# Substitutions at the interface of a nanobody designed against Enterococcus propanediol dehydratase

The starting design was a 115-residue nanobody (VHH) that sat against a helix and its neighbouring loops in propanediol dehydratase from Enterococcus, using all three complementarity-determining regions (CDRs) and part of its framework. Nothing was measured experimentally: all structures and effects on binding were computational predictions.

Target sequence: MELELNVRPVVLIYHDNRSSTEDIQFVLYGMEEEKIPYSLEQKNFSTATEAAYVAANTSSLNVGIGYVNNEVVLHYKNLAPETPYQSIQRVVTCPPLILKNFGGNAARLVKGVPFKSIDPMEVKA

Starting nanobody sequence: QVQLQESGGGLVQAGGSLRLSCAVSGITVSDYHFYWYRQAPGKQRELVAIILSDGSTNYADSAKGRFTISRDNTKNTVYLQMDNLKPEDTAVYYCNAFIGDDSYWGQGTQVTVSS

This is the structural model for those sequences.
């Protein structure tokens, strides 16, 4: 009998108990706009990279997001644990459009299509 | 001081079983997440199994149905039970944990599966 979270086809998002999920609301909107389902779960990790790595290796869609210590990280199954696809530091003060593009990129990784920029110099609010 | 020490590797024929142990000191096993990795010669190290502090587990596709990660909190030890072993399981197996930004690894234990 398999009781694993990976039976659901979602992008899995782990956040720790010190991180408000309201801080990443625009990340969630980005995935919703791209029509890719996600599951938001509290699990404690020391770093966002570790959280994202475990999430990616648990998710049946092979994509994971971790939000820990004011950092959000996008990871993918079978990448080296220390080398995620993208990260944003200082999430609480990050412009909403940048967070939304980050969430869209999680969905785009599932779809296999090009990423949106998360560089503030390239993206106008 | 955190230390991880693997044991239980060896030579086994295909179809056989081994149980690897990771003896942990300096931290309490139930408070942390633990990982088994393996590395065959000339290949990148790959994740095999995860046990989270809450006891939940996950496995690489190559390990599902054949390998079981577990722990014994009274012995402060993490295990990897490997059944129905195949020659492609031949590798050095490593136990790993993260504490903050620091990654801790054992020295590895060699598993060799003959056909």
């Amino acid at each position: 009998m398999e009781l694993e979270l990976n039976v659901r086809p979602v992008v899995l998002i782990y956040h720790d108990n010190r991180s408000s999920t309201e801080d990443i609301q625009f990340v969630l909107y980005g995935m919703e706009e791209e029509k890719i389902p996600y599951s938001l779960e509290q699990k404690n990790f020391s770093t966002a990279t570790e959280a994202a790595y475990v999430a990616a290796n648990t998710s049946s869609l092979n994509v994971g997001i971790g939000y820990v210590n004011n950092e959000v990280v996008l990871h993918y199954k079978n990448l080296a644990p220390e080398t995620p696809y993208q990260s944003i530091q200082r999430v609480v003060t990050c412009p909403p459009l940048i967070l939304k593009n980050f969430g869209g990129n999680a969905a785009r990784l599932v779809k296999g299509v090009p990423f949106k920029s998360i560089d503030p110099m390239e993206v106008k609010a | 001081q955190v230390q991880l020490q693997e044991s239980g590797g060896g030579l086994v024929q295909a179809g056989g079983s081994l149980r690897l142990s990771c003896a942990v000191s300096g931290i309490t096993v139930s408070d942390y997440h633990f990982y088994w990795y393996r590395q065959a010669p000339g290949k990148q190290r790959e994740l095999v199994a995860i046990i989270l502090s809450d006891g939940s587990t996950n496995y690489a596709d190559s390990a599902k149905g054949r390998f079981t990660i577990s722990r014994d909190n009274t012995k402060n030890t993490v295990y990897l039970q490997m059944d129905n072993l195949k020659p492609e399981d031949t590798a050095v197996y490593y136990c790993n944990a993260f504490i903050g930004d620091d990654s801790y690894w054992g020295q590895g234990t060699q598993v060799t599966v003959s056909s």

Numbering is sequential along each chain and follows no antibody scheme. Target residues are identified as such, and all others belong to the nanobody.

In CDR1, His33 hydrogen-bonded to the backbone of target Asn44 and rested on target Phe45, while Tyr35 hydrogen-bonded to target Glu50 and lay against both it and target Val54. In CDR2, Leu52 touched target Lys43 and Phe45, Asp54 formed a salt bridge with that lysine, and Asn58 hydrogen-bonded to target Thr58 and the backbone of target Asn57. In CDR3, Phe98 leaned on target Glu50, and the Gly100 backbone hydrogen-bonded to target Ser46. Framework residues Tyr37, Leu47 and Asp61 together engaged target Tyr53, Asn57 and Lys77.

A script chose the substitutions. Each variant was built from, and compared with, the best design so far, called the parent sequence.

## Variant 1: p.Tyr35Val and p.Leu52Arg

Together, p.Tyr35Val and p.Leu52Arg were predicted to impair binding severely. No reliable pose emerged, so any explanation is an inference. Valine lacks the hydroxyl that Tyr35 offered target Glu50, and arginine would bring a positive charge close to target Lys43, where leucine had made nonpolar contact.

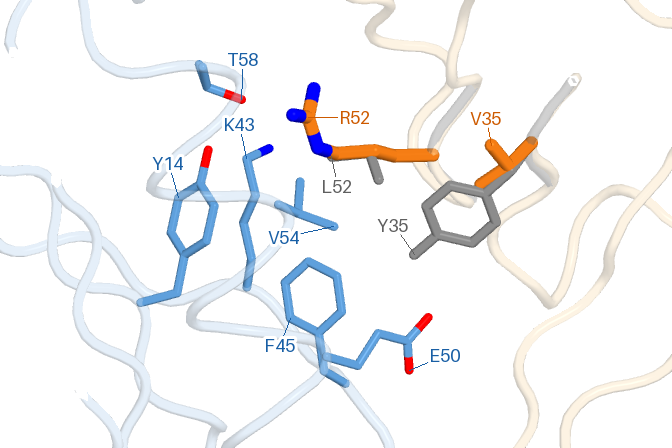
Substitutions p.Leu52Arg and p.Tyr35Val overlaid on the parent pose, with old side chains gray, new ones orange, and target residues, including Lys43, Phe45, Glu50 and Val54, blue. Only one of the repeated predictions is pictured each time, with dashes for its possible hydrogen bonds; the text counts only contacts that most of the models share.

## Variant 2: p.Tyr35Met and p.Phe98Tyr

A large impairment of binding was predicted for p.Tyr35Met with p.Phe98Tyr. Both original rings had lain against target Glu50. Methionine could not supply the tyrosine's hydrogen bond, and position 98 gained a hydroxyl, but the variant could not be placed reliably and neither effect was isolated.

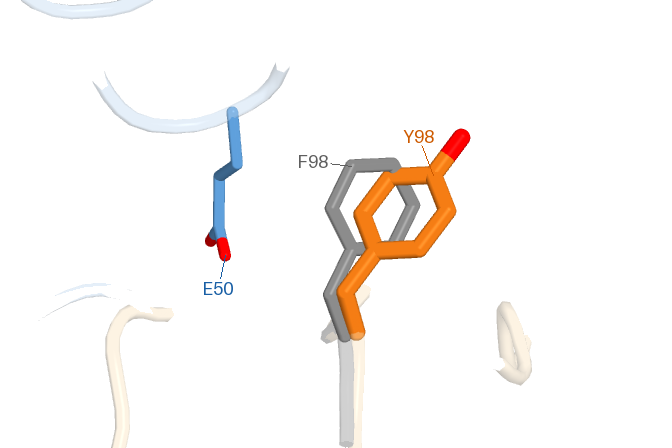
Substitution p.Phe98Tyr overlaid on the parent pose beside target Glu50.

## Variant 3: p.Asp54Ser and p.Thr57Asn

The CDR2 substitutions p.Asp54Ser and p.Thr57Asn were predicted to impair binding greatly, leaving the pose uncertain. Thr57 had made no consistent target contact, so losing the charge that paired Asp54 with target Lys43 seemed the likelier cause, though it was not tested alone.

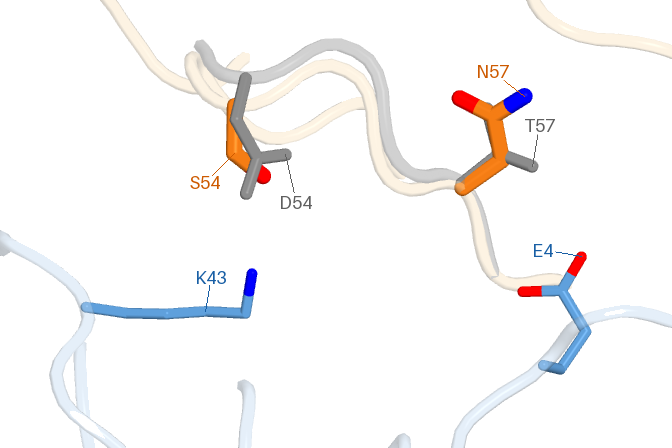
Substitutions p.Asp54Ser and p.Thr57Asn overlaid on the parent pose, with target Glu4 and Lys43.

## Variant 4: p.Asp54Gly and p.Gly100Ala

Predicted binding was severely impaired by p.Asp54Gly with p.Gly100Ala, and no dependable complex was obtained. The acidic partner of target Lys43 was again removed. Alanine may also have restricted the CDR3 backbone where glycine had bonded to target Ser46.

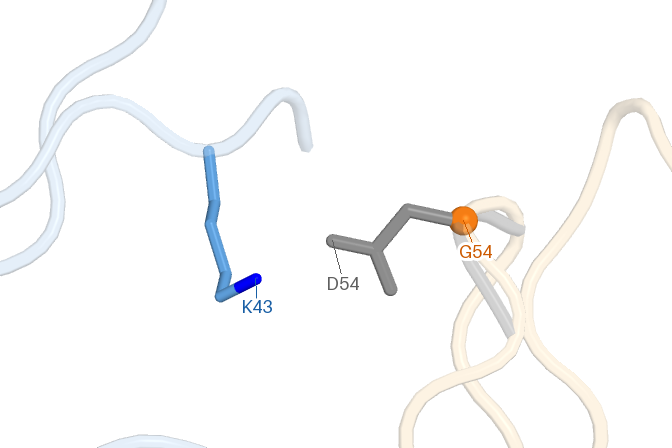
Substitution p.Asp54Gly overlaid on the parent pose beside target Lys43.

## Variant 5: p.Tyr35Lys

On its own, p.Tyr35Lys was predicted to impair binding sharply. Lysine could in principle pair with target Glu50, yet no credible pose resulted. A flexible, charged chain was probably a poor replacement for a ring that both covered target Val54 and held a hydroxyl against the glutamate.

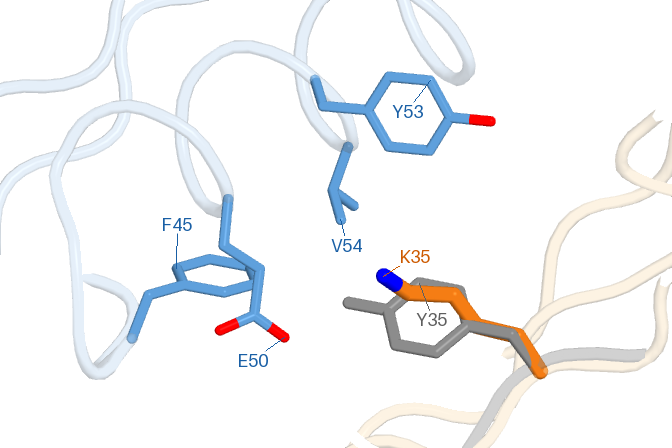
Substitution p.Tyr35Lys overlaid on the parent pose among target Phe45, Glu50, Tyr53 and Val54.

## Variant 6: p.Phe98Trp

In CDR3, p.Phe98Trp was predicted to improve binding. Tryptophan kept phenylalanine's contact with target Glu50 and also reached target Pro81. Proline rings pack well against aromatic faces, and the larger indole plausibly helped by spanning the helix and the nearby loop. This variant became the parent sequence.

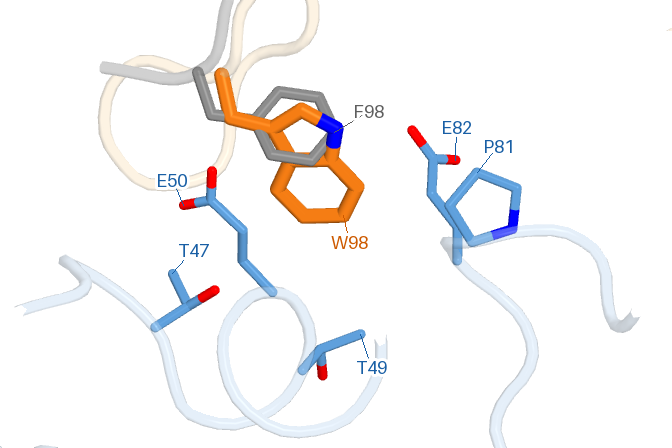
Substitution p.Phe98Trp with target Thr49, Glu50, Pro81 and Glu82.

## Variant 7: p.Asn58Thr and p.Trp98Met

Combining p.Asn58Thr with p.Trp98Met was predicted to improve binding greatly. The new threonine gave up the bond to the backbone of target Asn57, but kept a hydrogen bond to target Thr58 and now packed against it, as suits a side chain bearing both hydroxyl and methyl groups. Met98 preserved the contacts with target Glu50 and Pro81, and Ile50 newly met target Val54. Neither substitution could be credited alone, and both were carried forward.

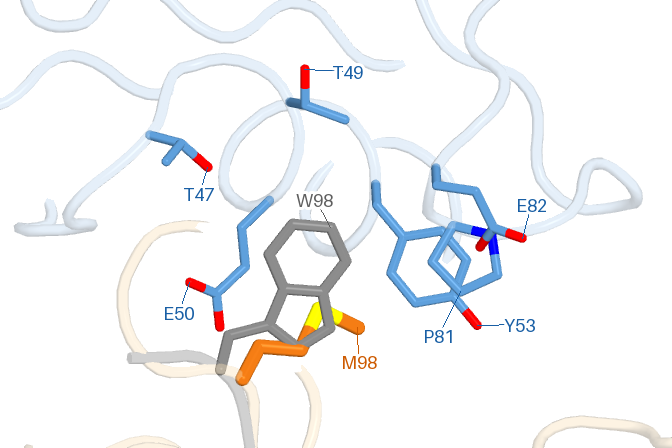
Substitution p.Trp98Met with target Thr49, Glu50, Tyr53 and Pro81.

## Variant 8: p.Leu52Trp, p.Asp54Val and p.Thr58Asn

The combination of p.Leu52Trp, p.Asp54Val and p.Thr58Asn was predicted to impair binding severely, with no trustworthy pose. Tryptophan may have crowded leucine's place among target Lys43, Phe45 and Val54. Valine also removed the salt-bridging charge, and position 58 lost the threonine that had packed against target Thr58, leaving several possible causes.

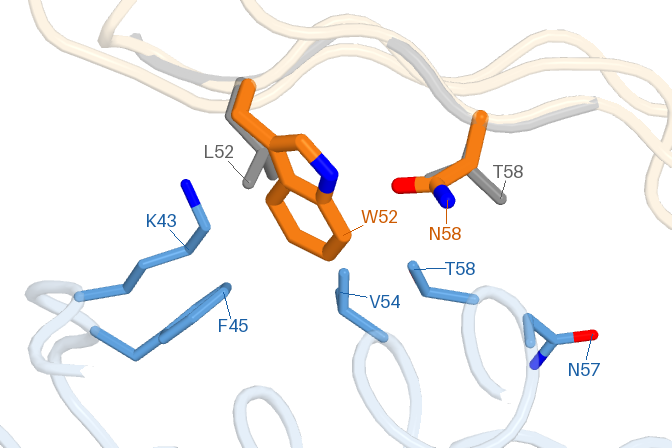
Substitutions p.Leu52Trp and p.Thr58Asn overlaid on the parent pose, with target Lys43, Phe45, Val54, Asn57 and Thr58.

## Variant 9: p.His33Asn and p.Gly100Asp

With p.His33Asn and p.Gly100Asp, predicted binding was greatly impaired. Asn33 hydrogen-bonded to target Glu50 in place of histidine's contacts with target Asn44 and Phe45. Asp100 only grazed target Ser46, losing the backbone hydrogen bond, and Met98 no longer rested on target Pro81, suggesting that CDR3 had been disturbed.

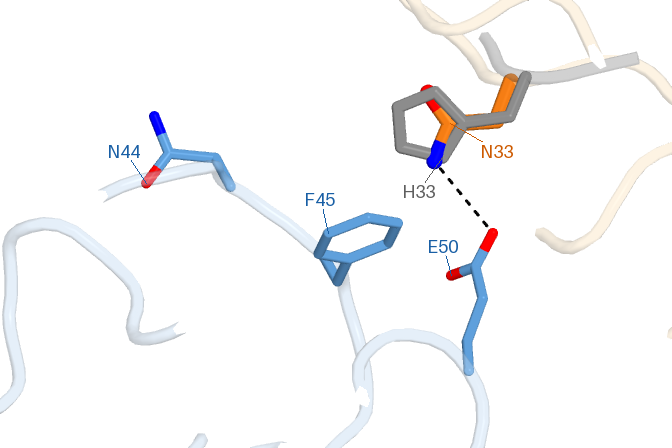
Substitution p.His33Asn with target Asn44, Phe45 and Glu50.

## Variant 10: p.Gly100Tyr

The single substitution p.Gly100Tyr was predicted to impair binding. Tyrosine retained the backbone hydrogen bond to target Ser46 and added packing against that residue, so the contacts did not explain the result.

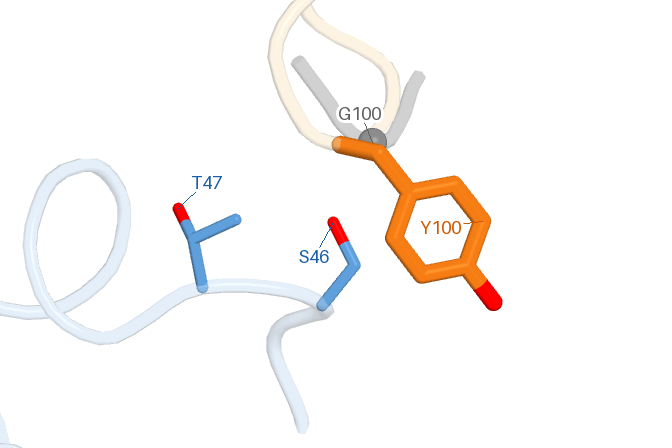
Substitution p.Gly100Tyr beside target Ser46 and Thr47.

## Variant 11: p.Thr58Pro and p.Met98Leu

Pairing p.Thr58Pro with p.Met98Leu was predicted to impair binding heavily, and the modelled complex was unreliable. Proline has no hydroxyl to offer target Thr58 and may have distorted the backbone. Branched leucine may not have reached between target Glu50 and Pro81 as methionine did.

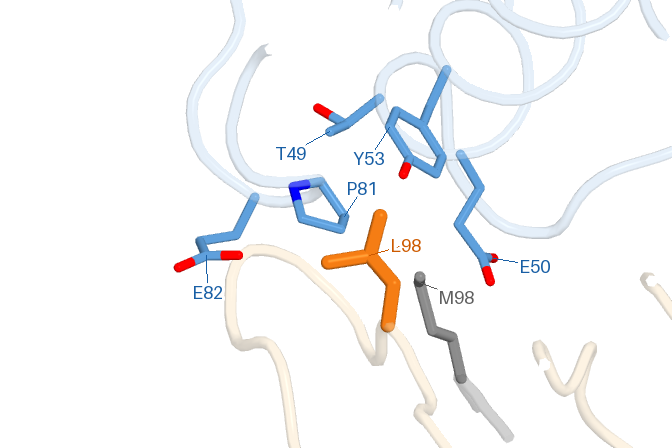
Substitution p.Met98Leu with target Thr49, Glu50, Tyr53 and Pro81.

## Variant 12: p.His33Asn

Tested alone, p.His33Asn was predicted to impair binding. Asparagine again bonded to target Glu50, which in this parent sequence apparently did not repay the lost contacts with target Asn44 and Phe45. The penalty was smaller than in variant 9, implying that Asp100 had added to it there.

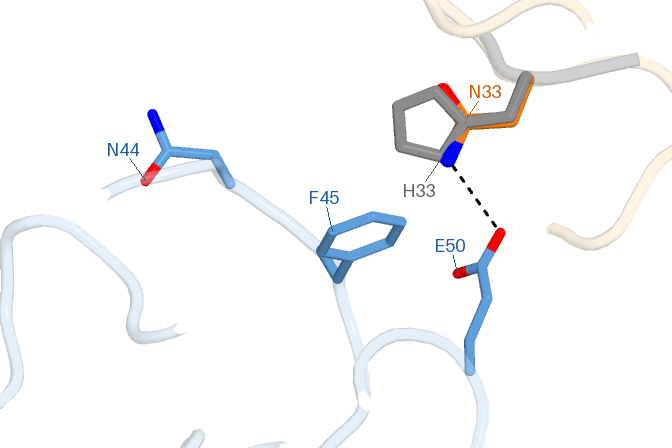
Substitution p.His33Asn beside target Asn44, Phe45 and Glu50.

## Variant 13: p.His33Asn, p.Leu52Phe and p.Met98Trp

Introduced together, p.His33Asn, p.Leu52Phe and p.Met98Trp were predicted to improve binding. The pose shifted, and Asn33 now bonded to the backbone of target Asn44, as histidine had. Phe52 kept leucine's contacts with target Lys43 and Phe45, though not target Val54, while Trp98 covered target Thr49 and Tyr53 as well as target Glu50 and Pro81.

In the framework, Tyr37 exchanged its hydrogen bond to target Tyr53 for packing against target Tyr53 and Asn57, and Arg45 bonded to that target tyrosine instead. Tyr35 lost contact with target Tyr53, as did Ile50 with target Val54. The two aromatic rings may have favored a seating that suited Asn33, although their contributions were not separated. All three substitutions entered the parent sequence.

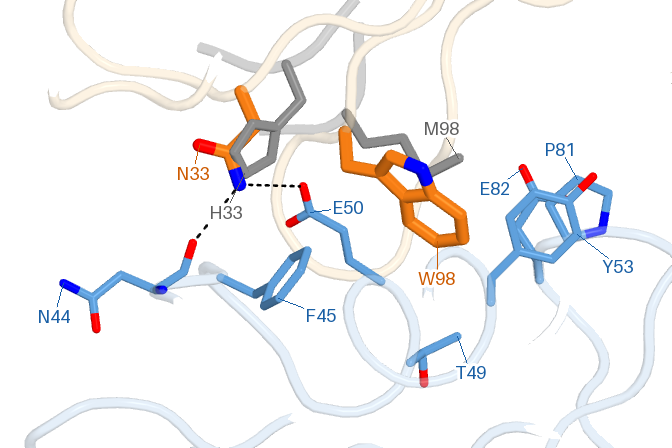
Substitutions p.Met98Trp and p.His33Asn with target Asn44, Phe45, Thr49, Glu50, Tyr53 and Pro81.

## Variant 14: p.Gly100Leu and p.Asp102Ser

Binding was predicted to be essentially unchanged by p.Gly100Leu with p.Asp102Ser. In the shifted pose, the backbone at position 100 bonded to target Thr47 with either glycine or leucine, and both aspartate and serine at position 102 merely brushed target Glu82. The parent sequence was retained.

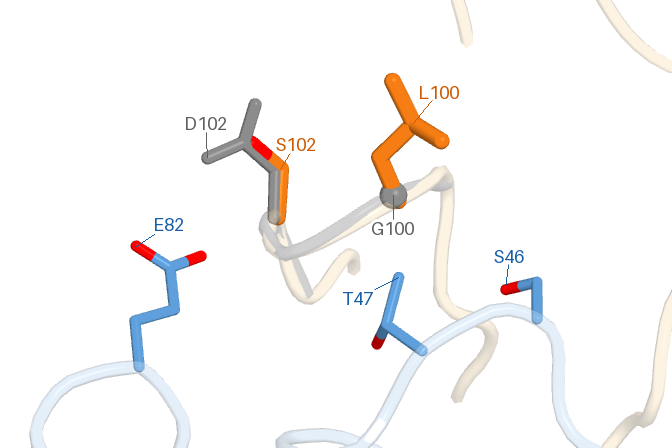
Substitutions p.Gly100Leu and p.Asp102Ser with target Ser46, Thr47 and Glu82.

## Variant 15: p.Tyr35Leu

Impaired binding was predicted for p.Tyr35Leu. Leucine still lay against target Val54 but could not hydrogen-bond to target Glu50. Asn33, Leu47 and Asp101 also lost contacts with target Asn44, Asn57 and Thr47, respectively. New contacts from Ile50, Phe52 and Thr58 to the target's Lys43–Phe45 stretch apparently did not compensate.

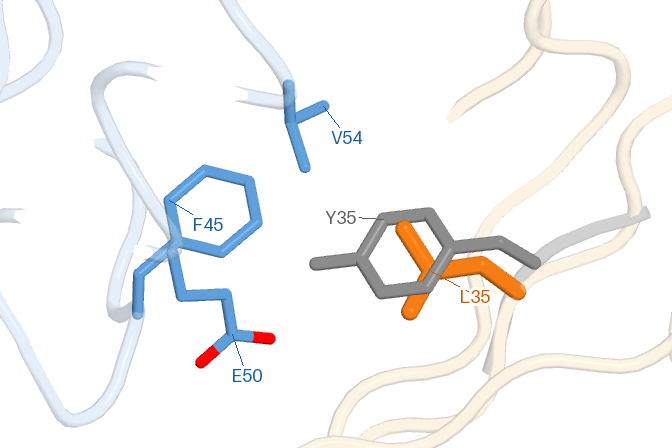
Substitution p.Tyr35Leu with target Phe45, Glu50 and Val54.

## Variant 16: p.Tyr35Arg, p.Gly100Glu and p.Ser103Asn

Jointly, p.Tyr35Arg, p.Gly100Glu and p.Ser103Asn were predicted to impair binding severely, and no convincing pose was found. Arginine, like lysine, may have been unable to replace the ring beside target Glu50 and Val54. However, glutamate also added charge near target Thr47, and asparagine replaced a serine that had bonded to target Glu82 through both backbone and side chain.

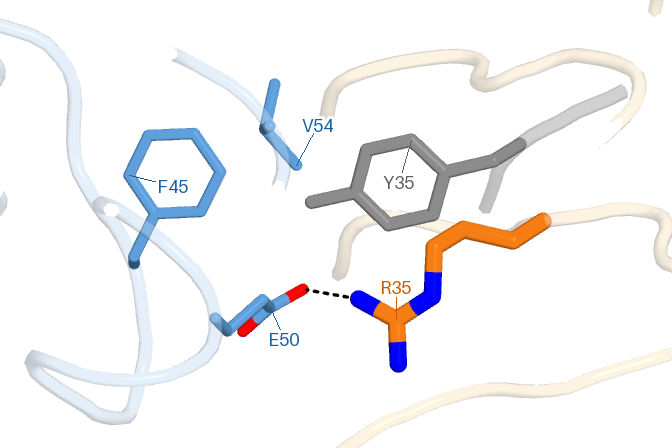
Substitution p.Tyr35Arg with target Phe45, Glu50 and Val54.

## Variant 17: p.Tyr35Ala and p.Asp101Phe

For p.Tyr35Ala with p.Asp101Phe, the predicted impairment of binding was large and the pose doubtful. Alanine removed the ring and hydroxyl that had met target Val54 and Glu50. Phenylalanine's side chain could not reproduce aspartate's hydrogen bonds to target Thr47 and Thr49. Either loss might have been responsible.

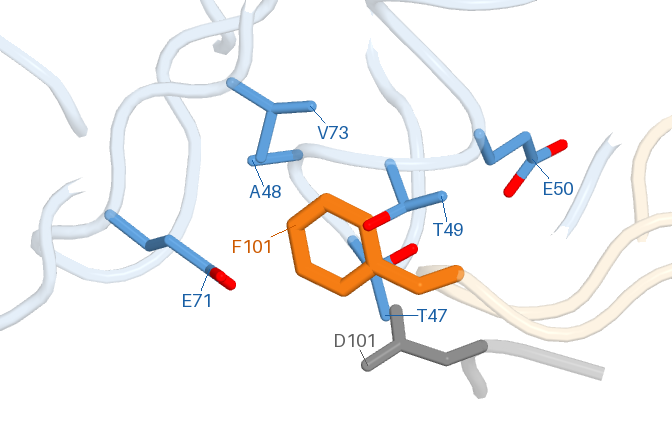
Substitution p.Asp101Phe overlaid on the parent pose, with target Thr47, Ala48, Thr49 and Glu50.

## Variant 18: p.Trp98Arg

By itself, p.Trp98Arg was predicted to impair binding drastically, and the nanobody could not be positioned with confidence. Tryptophan had spread across target Thr49, Glu50, Tyr53 and Pro81. Despite the glutamate, this patch appeared to reward nonpolar coverage over a complementary charge.

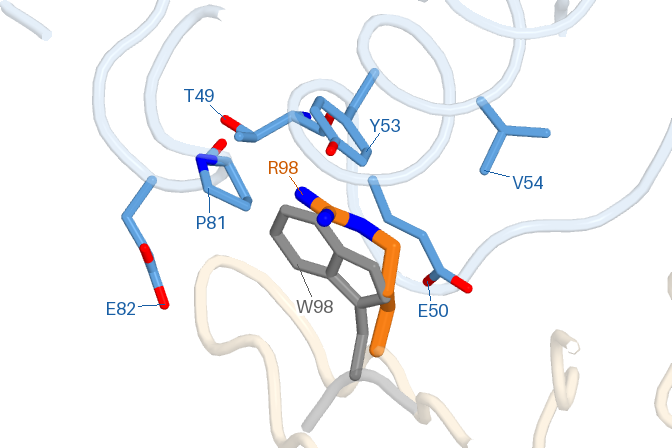
Substitution p.Trp98Arg overlaid on the parent pose among target Thr49, Glu50, Tyr53 and Pro81.

## Variant 19: p.Phe52Leu, p.Ser56Thr and p.Ser103Gly

The set of p.Phe52Leu, p.Ser56Thr and p.Ser103Gly was predicted to impair binding greatly, without a reliable pose. Leucine offered less surface than phenylalanine to target Lys43 and Phe45, and glycine removed the hydroxyl that had bonded to target Glu82. Ser56 had only skimmed target Lys43, but a role for its replacement could not be excluded.

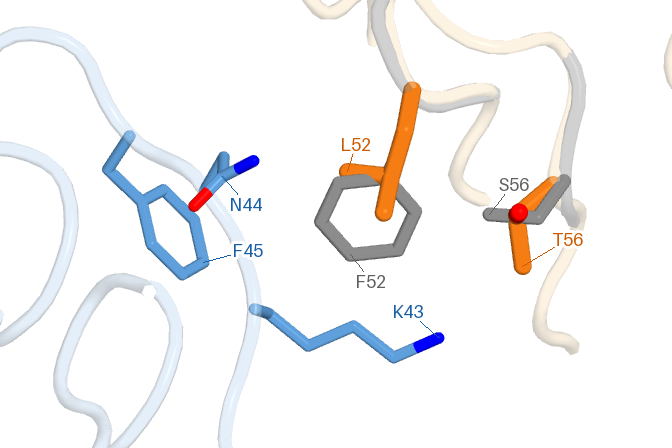
Substitutions p.Phe52Leu and p.Ser56Thr overlaid on the parent pose, with target Lys43, Asn44 and Phe45.

## The resulting design

Variant 13 was the best design overall. It differed from the start by p.His33Asn, p.Leu52Phe, p.Asn58Thr and p.Phe98Trp, which together were predicted to improve binding greatly.

Final nanobody sequence: QVQLQESGGGLVQAGGSLRLSCAVSGITVSDYNFYWYRQAPGKQRELVAIIFSDGSTTYADSAKGRFTISRDNTKNTVYLQMDNLKPEDTAVYYCNAWIGDDSYWGQGTQVTVSS

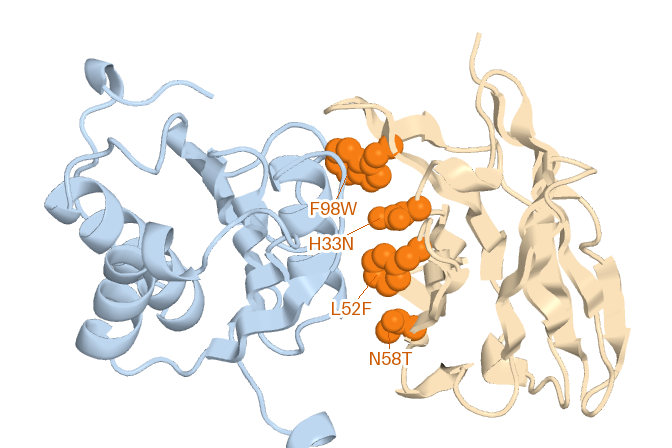
The whole final complex, with the target pale blue, the nanobody pale orange, and side chains that differ from the start as orange spheres.

## What the predictions favored against this target

The predictions favored aromatic coverage of the target helix and its flanks. Tyr35 combined a hydrogen bond to target Glu50 with packing against target Val54, and every variant that replaced it fared worse. Position 98 suited a large nonpolar side chain able to reach target Pro81, either tryptophan or, in the earlier pose, methionine. Position 52 suited a hydrophobic residue against target Lys43 and Phe45, with phenylalanine in the best design.

Polar contacts surrounded this core: Asn33 to the backbone of target Asn44, the Gly100 backbone to target Thr47, Asp101 to target Thr47 and Thr49, and Ser103 to target Glu82. Framework residues Tyr37, Gln44, Arg45, Leu47 and Trp105 extended the interface over target Tyr53, Asn57, Asn78 and Pro81. Nanobody Thr58 arrived with a large predicted gain, and Asp54 was replaced only in combinations that fared badly, so both seemed worth keeping, although neither was a main contact in the final pose.

The predictions disfavored lysine at position 35 and arginine at position 98, despite the neighbouring target glutamate, as well as combinations that stripped out the surrounding polar contacts. No variant with a larger residue at position 100 brought a gain. Position 33 depended on context: asparagine was disfavored alone and was accepted only alongside Phe52 and Trp98, in a pose that preserved the hydrogen bond to the target backbone.